Mutating a minibinder against an HK97 gp10 family phage protein

The binder covers a largely hydrophobic surface formed by the helices and an exposed strand edge of an HK97 gp10 family phage protein from the Bacillus cereus group. Structures and binding changes alike are computed, not measured.

Target: MIEITVRTEGVTNLLRNIERKIDSEGKNLVQRLSATGVAEAKRRVPVDTSLLRNSLQLKAIQVTGGRISGGIYSNVFYAPYVEYGHTIYGKGYKPGAYYMHAAYELMMSKKDAEVQRFLKEVIKR

Starting binder: MKRLEKALNQLWKNNKDKMFEPKLIISSSSSSKKKKKKKGKFFIFAFTFNPKPFVKVARKVILEDFLQ

Predicted complex (target, then binder):
Amino acid sequence: MIEITVRTEGVTNLLRNIERKIDSEGKNLVQRLSATGVAEAKRRVPVDTSLLRNSLQLKAIQVTGGRISGGIYSNVFYAPYVEYGHTIYGKGYKPGAYYMHAAYELMMSKKDAEVQRFLKEVIKR
Amino acid sequence: MKRLEKALNQLWKNNKDKMFEPKLIISSSSSSKKKKKKKGKFFIFAFTFNPKPFVKVARKVILEDFLQ
Repeated sequence: MIEITVRTEGVTNLLRNIERKIDSEGKNLVQRLSATGVAEAKRRVPVDTSLLRNSLQLKAIQVTGGRISGGIYSNVFYAPYVEYGHTIYGKGYKPGAYYMHAAYELMMSKKDAEVQRFLKEVIKR
Repeated sequence: MKRLEKALNQLWKNNKDKMFEPKLIISSSSSSKKKKKKKGKFFIFAFTFNPKPFVKVARKVILEDFLQ
């Protein structure tokens, strides 16, 4: 009688532990990719735009419906113009710095490695 | 554990595009009738990681191995 209950509790504990690890390691993955993106974006922003560079921050991690979101955020009003380039009041054209695109490309290049690290930690006893 | 690792890796290989969803967001100013509303701009790159398929596959494999 009690032997069957003990066996099912062992499987239940294993499943609960794996699910807990998936949650915590998923958040770690999102945090690490976001940090990688912020650092790359800051490196790419032109030197004469320190207000913009200092404004680049981790987007707060949010979990909604089991999906984990993160990223990069700036509230400096001219951030898109520095990204894409534009004329500034008839002073000629400044080409885009594309700092967000560079951050995206670097994050995508590291995505597979970060998922492999995630999986390794999840199945680790 | 090797069966579980193999299943999770295969899941990732087959579902990469569904499990990462990047978005680039720029606030737009309202051009229609405004009273005293100030225009705001912000620039966000967001992405979403969906780990739930890993949970589903892990449950399946672990339960199958337990019943073996």

The 68-residue binder pairs its second strand with that edge and lays its helices against the target's. Each variant mutates the incumbent, the best design so far, and is compared with it.

Variant 1. Grafting Arg59 to Glu and Phe66 to Leu onto the starting binder leaves its predicted grip about unchanged. Both lie in the second helix. Glu59 still touches target Leu15 but replaces a salt bridge to target Glu19 with a like-charge pairing, which suggests the bridge is dispensable. Leu66 keeps target Val11 and loses target Arg7.

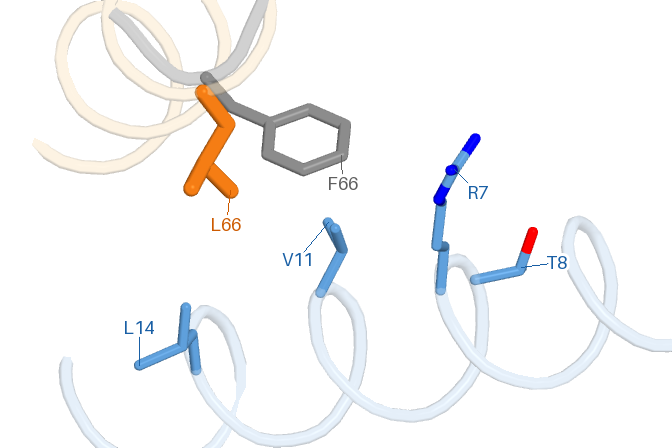
Phe66 to Leu beside target Arg7, Thr8, Val11 and Leu14, with the old side chain gray, the new one orange and target residues blue. Dashes in these pictures mark polar contacts in a single prediction; the description keeps to bonds found in a majority of the models.

Variant 2. With Leu4 to Tyr and Arg59 to Met, predicted affinity falls. In the first helix, Tyr4 adds target Ile18 to its contact with target Ile123. Met59 rests against target Leu15 and Glu19 without a salt bridge, and binder Trp12 loses its hydrogen bond to target Asp112. Since Glu59 was tolerated, the missing bridge alone seems an unlikely cause.

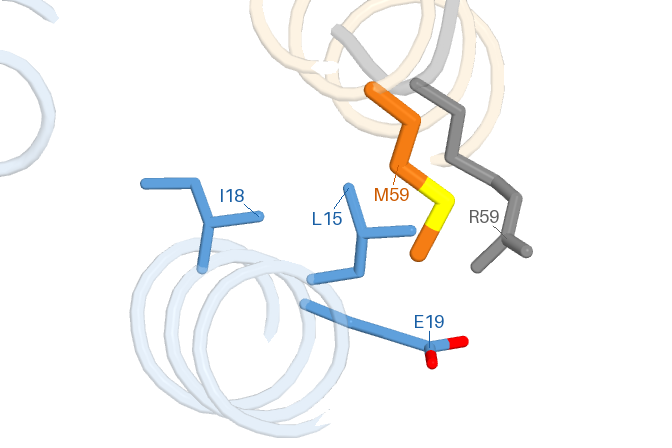
Arg59 to Met beside target Leu15, Ile18 and Glu19.

Variant 3. The Leu24 to Ile variant's computed affinity is maintained. This first-strand residue leaves target Met100 and only grazes target Tyr84, so its exact fit seems to matter little.

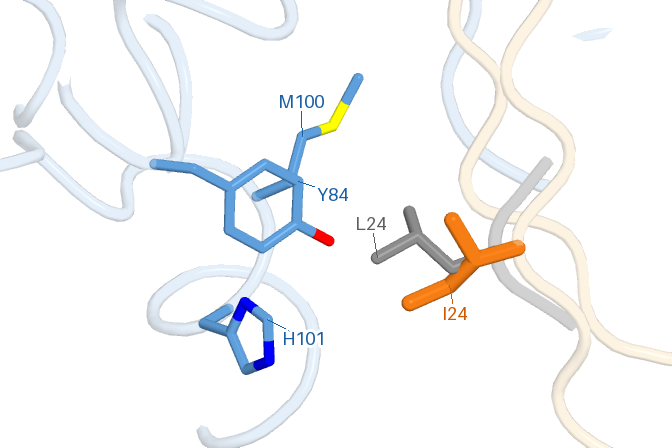
Leu24 to Ile with target Tyr84, Met100 and His101.

Variant 4. Adding Glu21 to Phe and Phe49 to Leu leaves the modelled grip much the same. In the first strand, Phe21 gives up a salt bridge to target Arg67. In the second, Leu49 loses packing against target Gly26, Leu29 and Phe118 but keeps the backbone hydrogen bond to target Ile68, which may matter more.

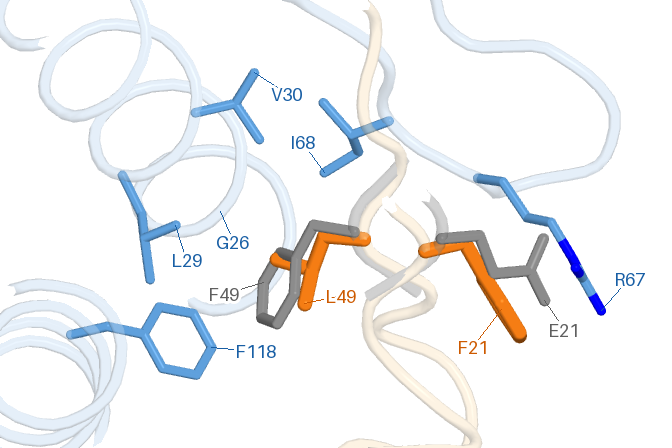
Phe49 to Leu and Glu21 to Phe with target Gly26, Leu29, Val30, Arg67, Ile68 and Phe118.

Variant 5. When Glu21 to Trp and Ala46 to Trp go in, expected affinity holds. Trp21 lies against target Arg67 in place of the salt bridge. On the second strand, Trp46 extends alanine's contact with target Lys59 to target Gln62 and Ser69. This polar patch apparently accommodates bulk without rewarding it.

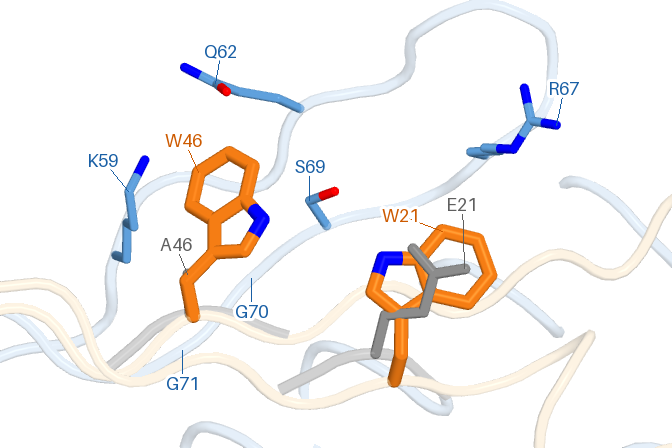
Ala46 to Trp and Glu21 to Trp with target Lys59, Gln62, Arg67, Ser69 and Gly70.

Variant 6. The Glu21 to Lys variant's predicted affinity increases, and it becomes the incumbent. Lys21 trades the salt bridge for packing against target Arg67, which now hydrogen-bonds to binder Thr48 and the backbone of binder Lys18. Lysine may let the arginine settle among new partners. Removing the bridge is probably not enough, since the Phe21 and Trp21 variants brought no gain.

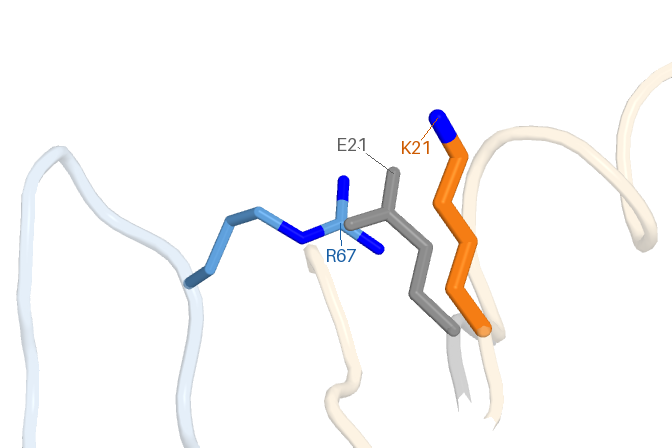
Glu21 to Lys beside target Arg67.

Variant 7. Grafting Arg59 to Lys onto the new incumbent leaves its computed grip about level. Lysine preserves both the packing against target Leu15 and the salt bridge to target Glu19, as suits another long, positive side chain.

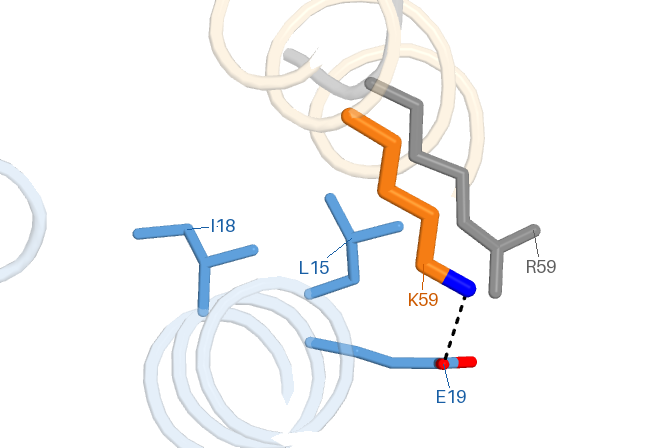
Arg59 to Lys beside target Leu15, Ile18 and Glu19.

Variant 8. With Ser29 to Ile and Ile62 to Trp, modelled affinity drops. Loop position 29 makes no lasting target contact either way. In the second helix, Trp62 keeps target Leu14 but shifts from target Leu15 to Ile18. Binder Leu63 also leaves target Leu15, and binder Arg59 loses its salt bridge, so the large ring may displace the helix.

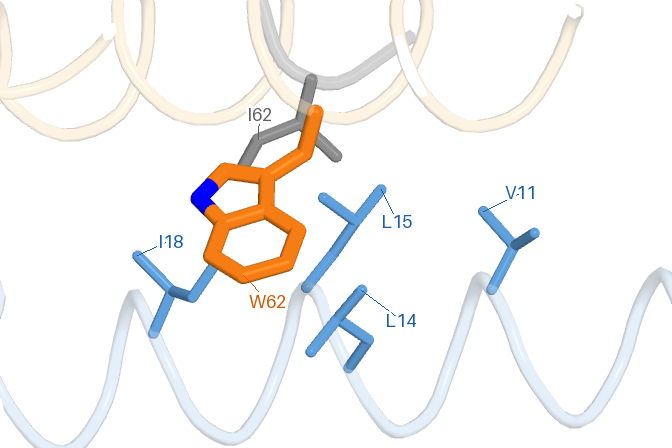
Ile62 to Trp with target Val11, Leu14, Leu15 and Ile18.

Variant 9. The Lys16 to Ile and Lys36 to Arg variant's expected affinity decreases. Loop position 36 stays clear of the target. In the first helix, Ile16 touches target Lys111 and Asp112 but cannot replace lysine's salt bridge to the latter. Hydrogen bonds from binder Asn9 to target Gln116 and binder Trp12 to target Asp112 also vanish, suggesting a disrupted polar network.

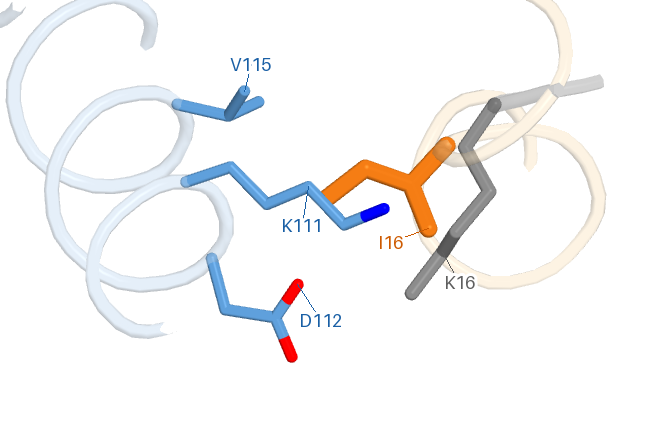
Lys16 to Ile with target Lys111, Asp112 and Val115.

Variant 10. Introducing Phe45 to Leu and Phe47 to Ile improves the predicted grip, and both carry forward with Lys21. These second-strand residues keep their backbone hydrogen bonds to target Ile72 and Gly70. Leu45 retains target Tyr104, loses Met107 and gains side-chain contact with target Ile72, Met100 and Ala103. Ile47 retains target Val30 and Met107 but leaves target Leu33 and Gly71. Binder Phe42 gains a backbone bond to target Ser74, although the new bonds to target Arg67 disappear. Smaller side chains may seat the strand better, but neither mutation can be credited alone.

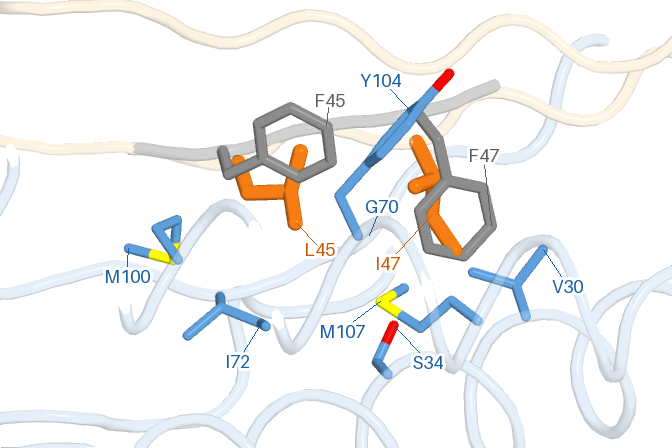
Phe47 to Ile and Phe45 to Leu with target Val30, Ser34, Gly70, Ile72, Met100, Tyr104 and Met107.

Variant 11. When Leu24 to Ile and Phe42 to Gln go in, computed affinity holds. Ile24 this time keeps target Met100 and adds target His101 and Tyr104. At the start of the second strand, Gln42 loses the backbone bond to target Ser74 and the ring's packing against target Asn75, Val76 and Phe77. The effects may cancel, or both may be small.

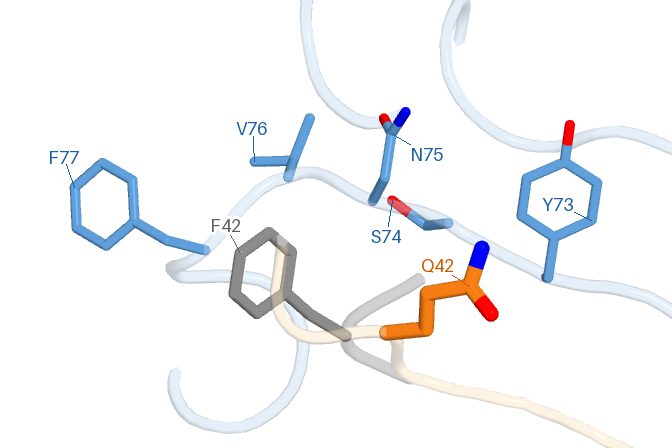
Phe42 to Gln with target Tyr73, Ser74, Asn75, Val76 and Phe77.

Variant 12. The Arg59 to His and Phe66 to Glu variant's modelled affinity declines. His59 hydrogen-bonds to the backbone of target Leu15 but loses the bridge to target Glu19. Glu66 leaves target Arg7 and Thr8 and places a charge against target Val11 and Leu14, plausibly a poor match where hydrophobic leucine was tolerated.

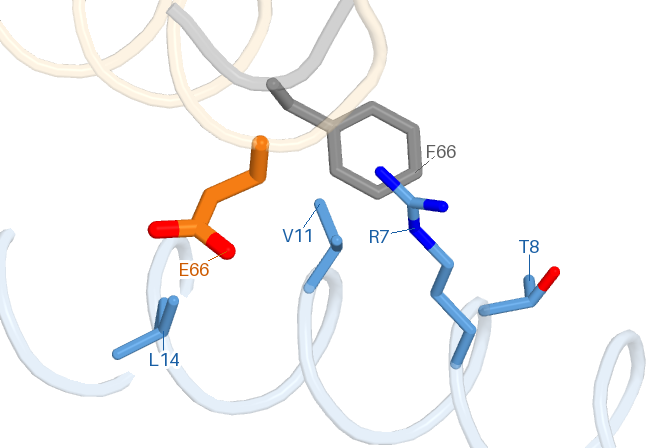
Phe66 to Glu with target Arg7, Thr8, Val11 and Leu14.

Variant 13. Grafting Leu8 to Asp and Val55 to Leu onto the incumbent greatly loosens its predicted grip. In the second helix, Leu55 keeps valine's partners, target Glu19 and Ile22. In the first, Asp8 nearly loses target Leu119, and binder Asn9 and Trp12 lose their hydrogen bonds. A charge on this hydrophobic face is the likelier cause.

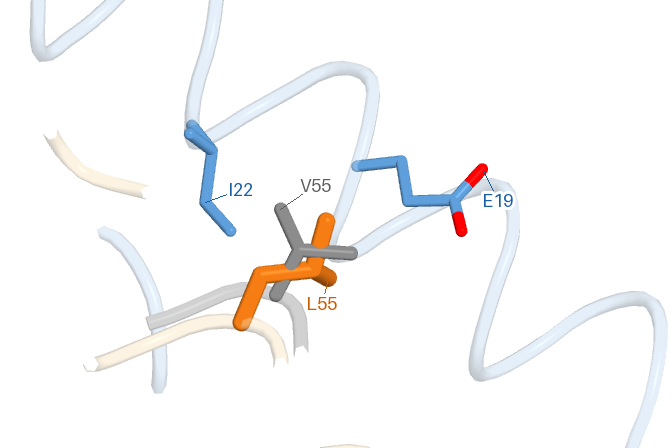
Val55 to Leu beside target Glu19 and Ile22.

Variant 14. With Glu5 to Leu, expected affinity stays about level. This first-helix residue keeps target Ile123 and adds target Leu119, but the extra hydrophobic contact seems to contribute little.

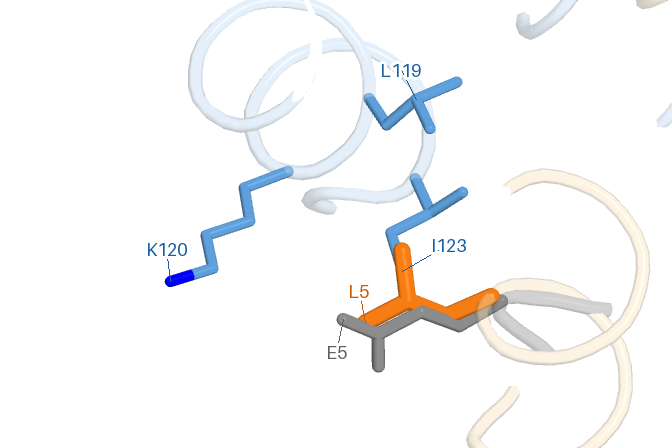
Glu5 to Leu with target Leu119, Lys120 and Ile123.

Variant 15. The Leu4 to Gln and Phe20 to Val variant's computed affinity falls steeply. Polar Gln4 leaves target Ile123 and only brushes target Ile18. In the first strand, Val20 keeps target Lys111 but no longer reaches target Leu33 or Met108. Binder Ile47 and Phe49 also lose target Val30. Either mutation could weaken the hydrophobic packing.

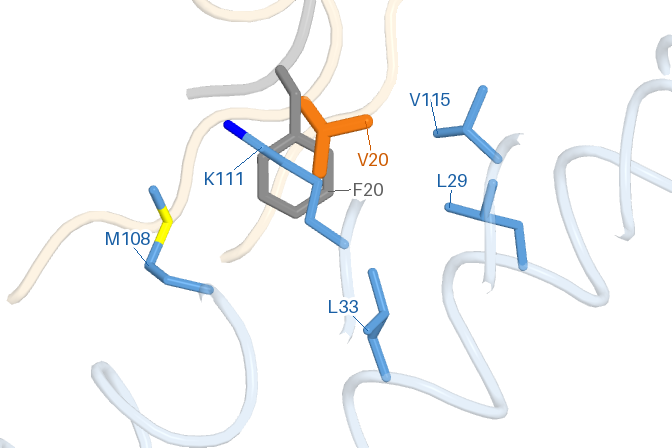
Phe20 to Val with target Leu29, Leu33, Met108, Lys111 and Val115.

Variant 16. Adding Leu4 to Phe and Ile44 to Leu sharply weakens the modelled grip. Phe4 touches target Ile18 as well as Ile123, as tyrosine did. On the second strand, Leu44 keeps target Lys59 and adds target Tyr73, but binder Phe42 loses its backbone bond to target Ser74. Losing isoleucine's strand-favoring branch may fray the pairing, though the contacts hardly explain so large a drop.

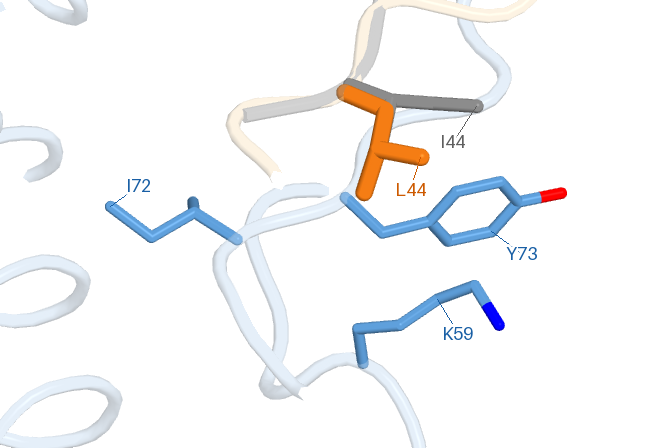
Ile44 to Leu with target Lys59, Ile72 and Tyr73.

The best design is variant 10, which carries Glu21 to Lys, Phe45 to Leu and Phe47 to Ile. It is predicted to bind better than the starting binder, with a confidently modelled interface.

Final binder: MKRLEKALNQLWKNNKDKMFKPKLIISSSSSSKKKKKKKGKFFILAITFNPKPFVKVARKVILEDFLQ

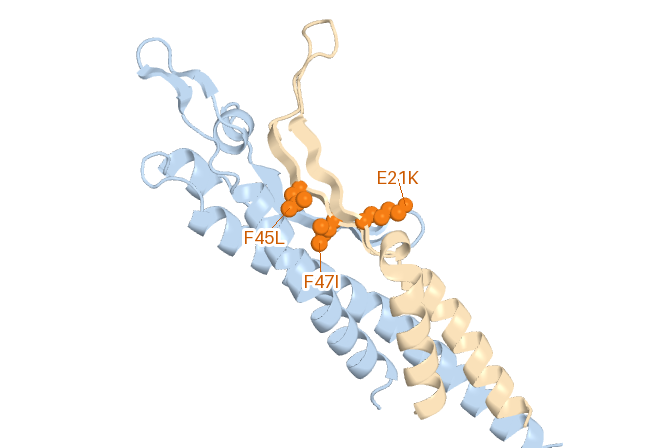
The final complex, with the target pale blue, the binder pale orange and the changed side chains as orange spheres.

The predictions favor a binder strand paired with target Ile68, Gly70, Ile72 and Ser74. Along it, aliphatic residues at binder 45 and 47 together suit the surface around target Val30, Met100 and Met107, while binder Phe43, never varied, covers target Pro80 and Tyr84. Lysine is preferred at binder 21, beside target Arg67.

The flanks appear to need well-fitted hydrophobic side chains at binder Leu4, Leu8, Phe20, Ile62 and position 66, plus the polar links from binder Asn9, Trp12 and Lys16 to target Gln116 and Asp112. Most of this evidence comes from paired mutations, so individual roles remain uncertain. With that caveat, the predictions argue against charge at binder 8 or 66, tryptophan at 62, a small residue at 20, and replacing Leu4, Lys16 or Ile44. Added contacts at binder 5, 24 or 46 bring no predicted gain.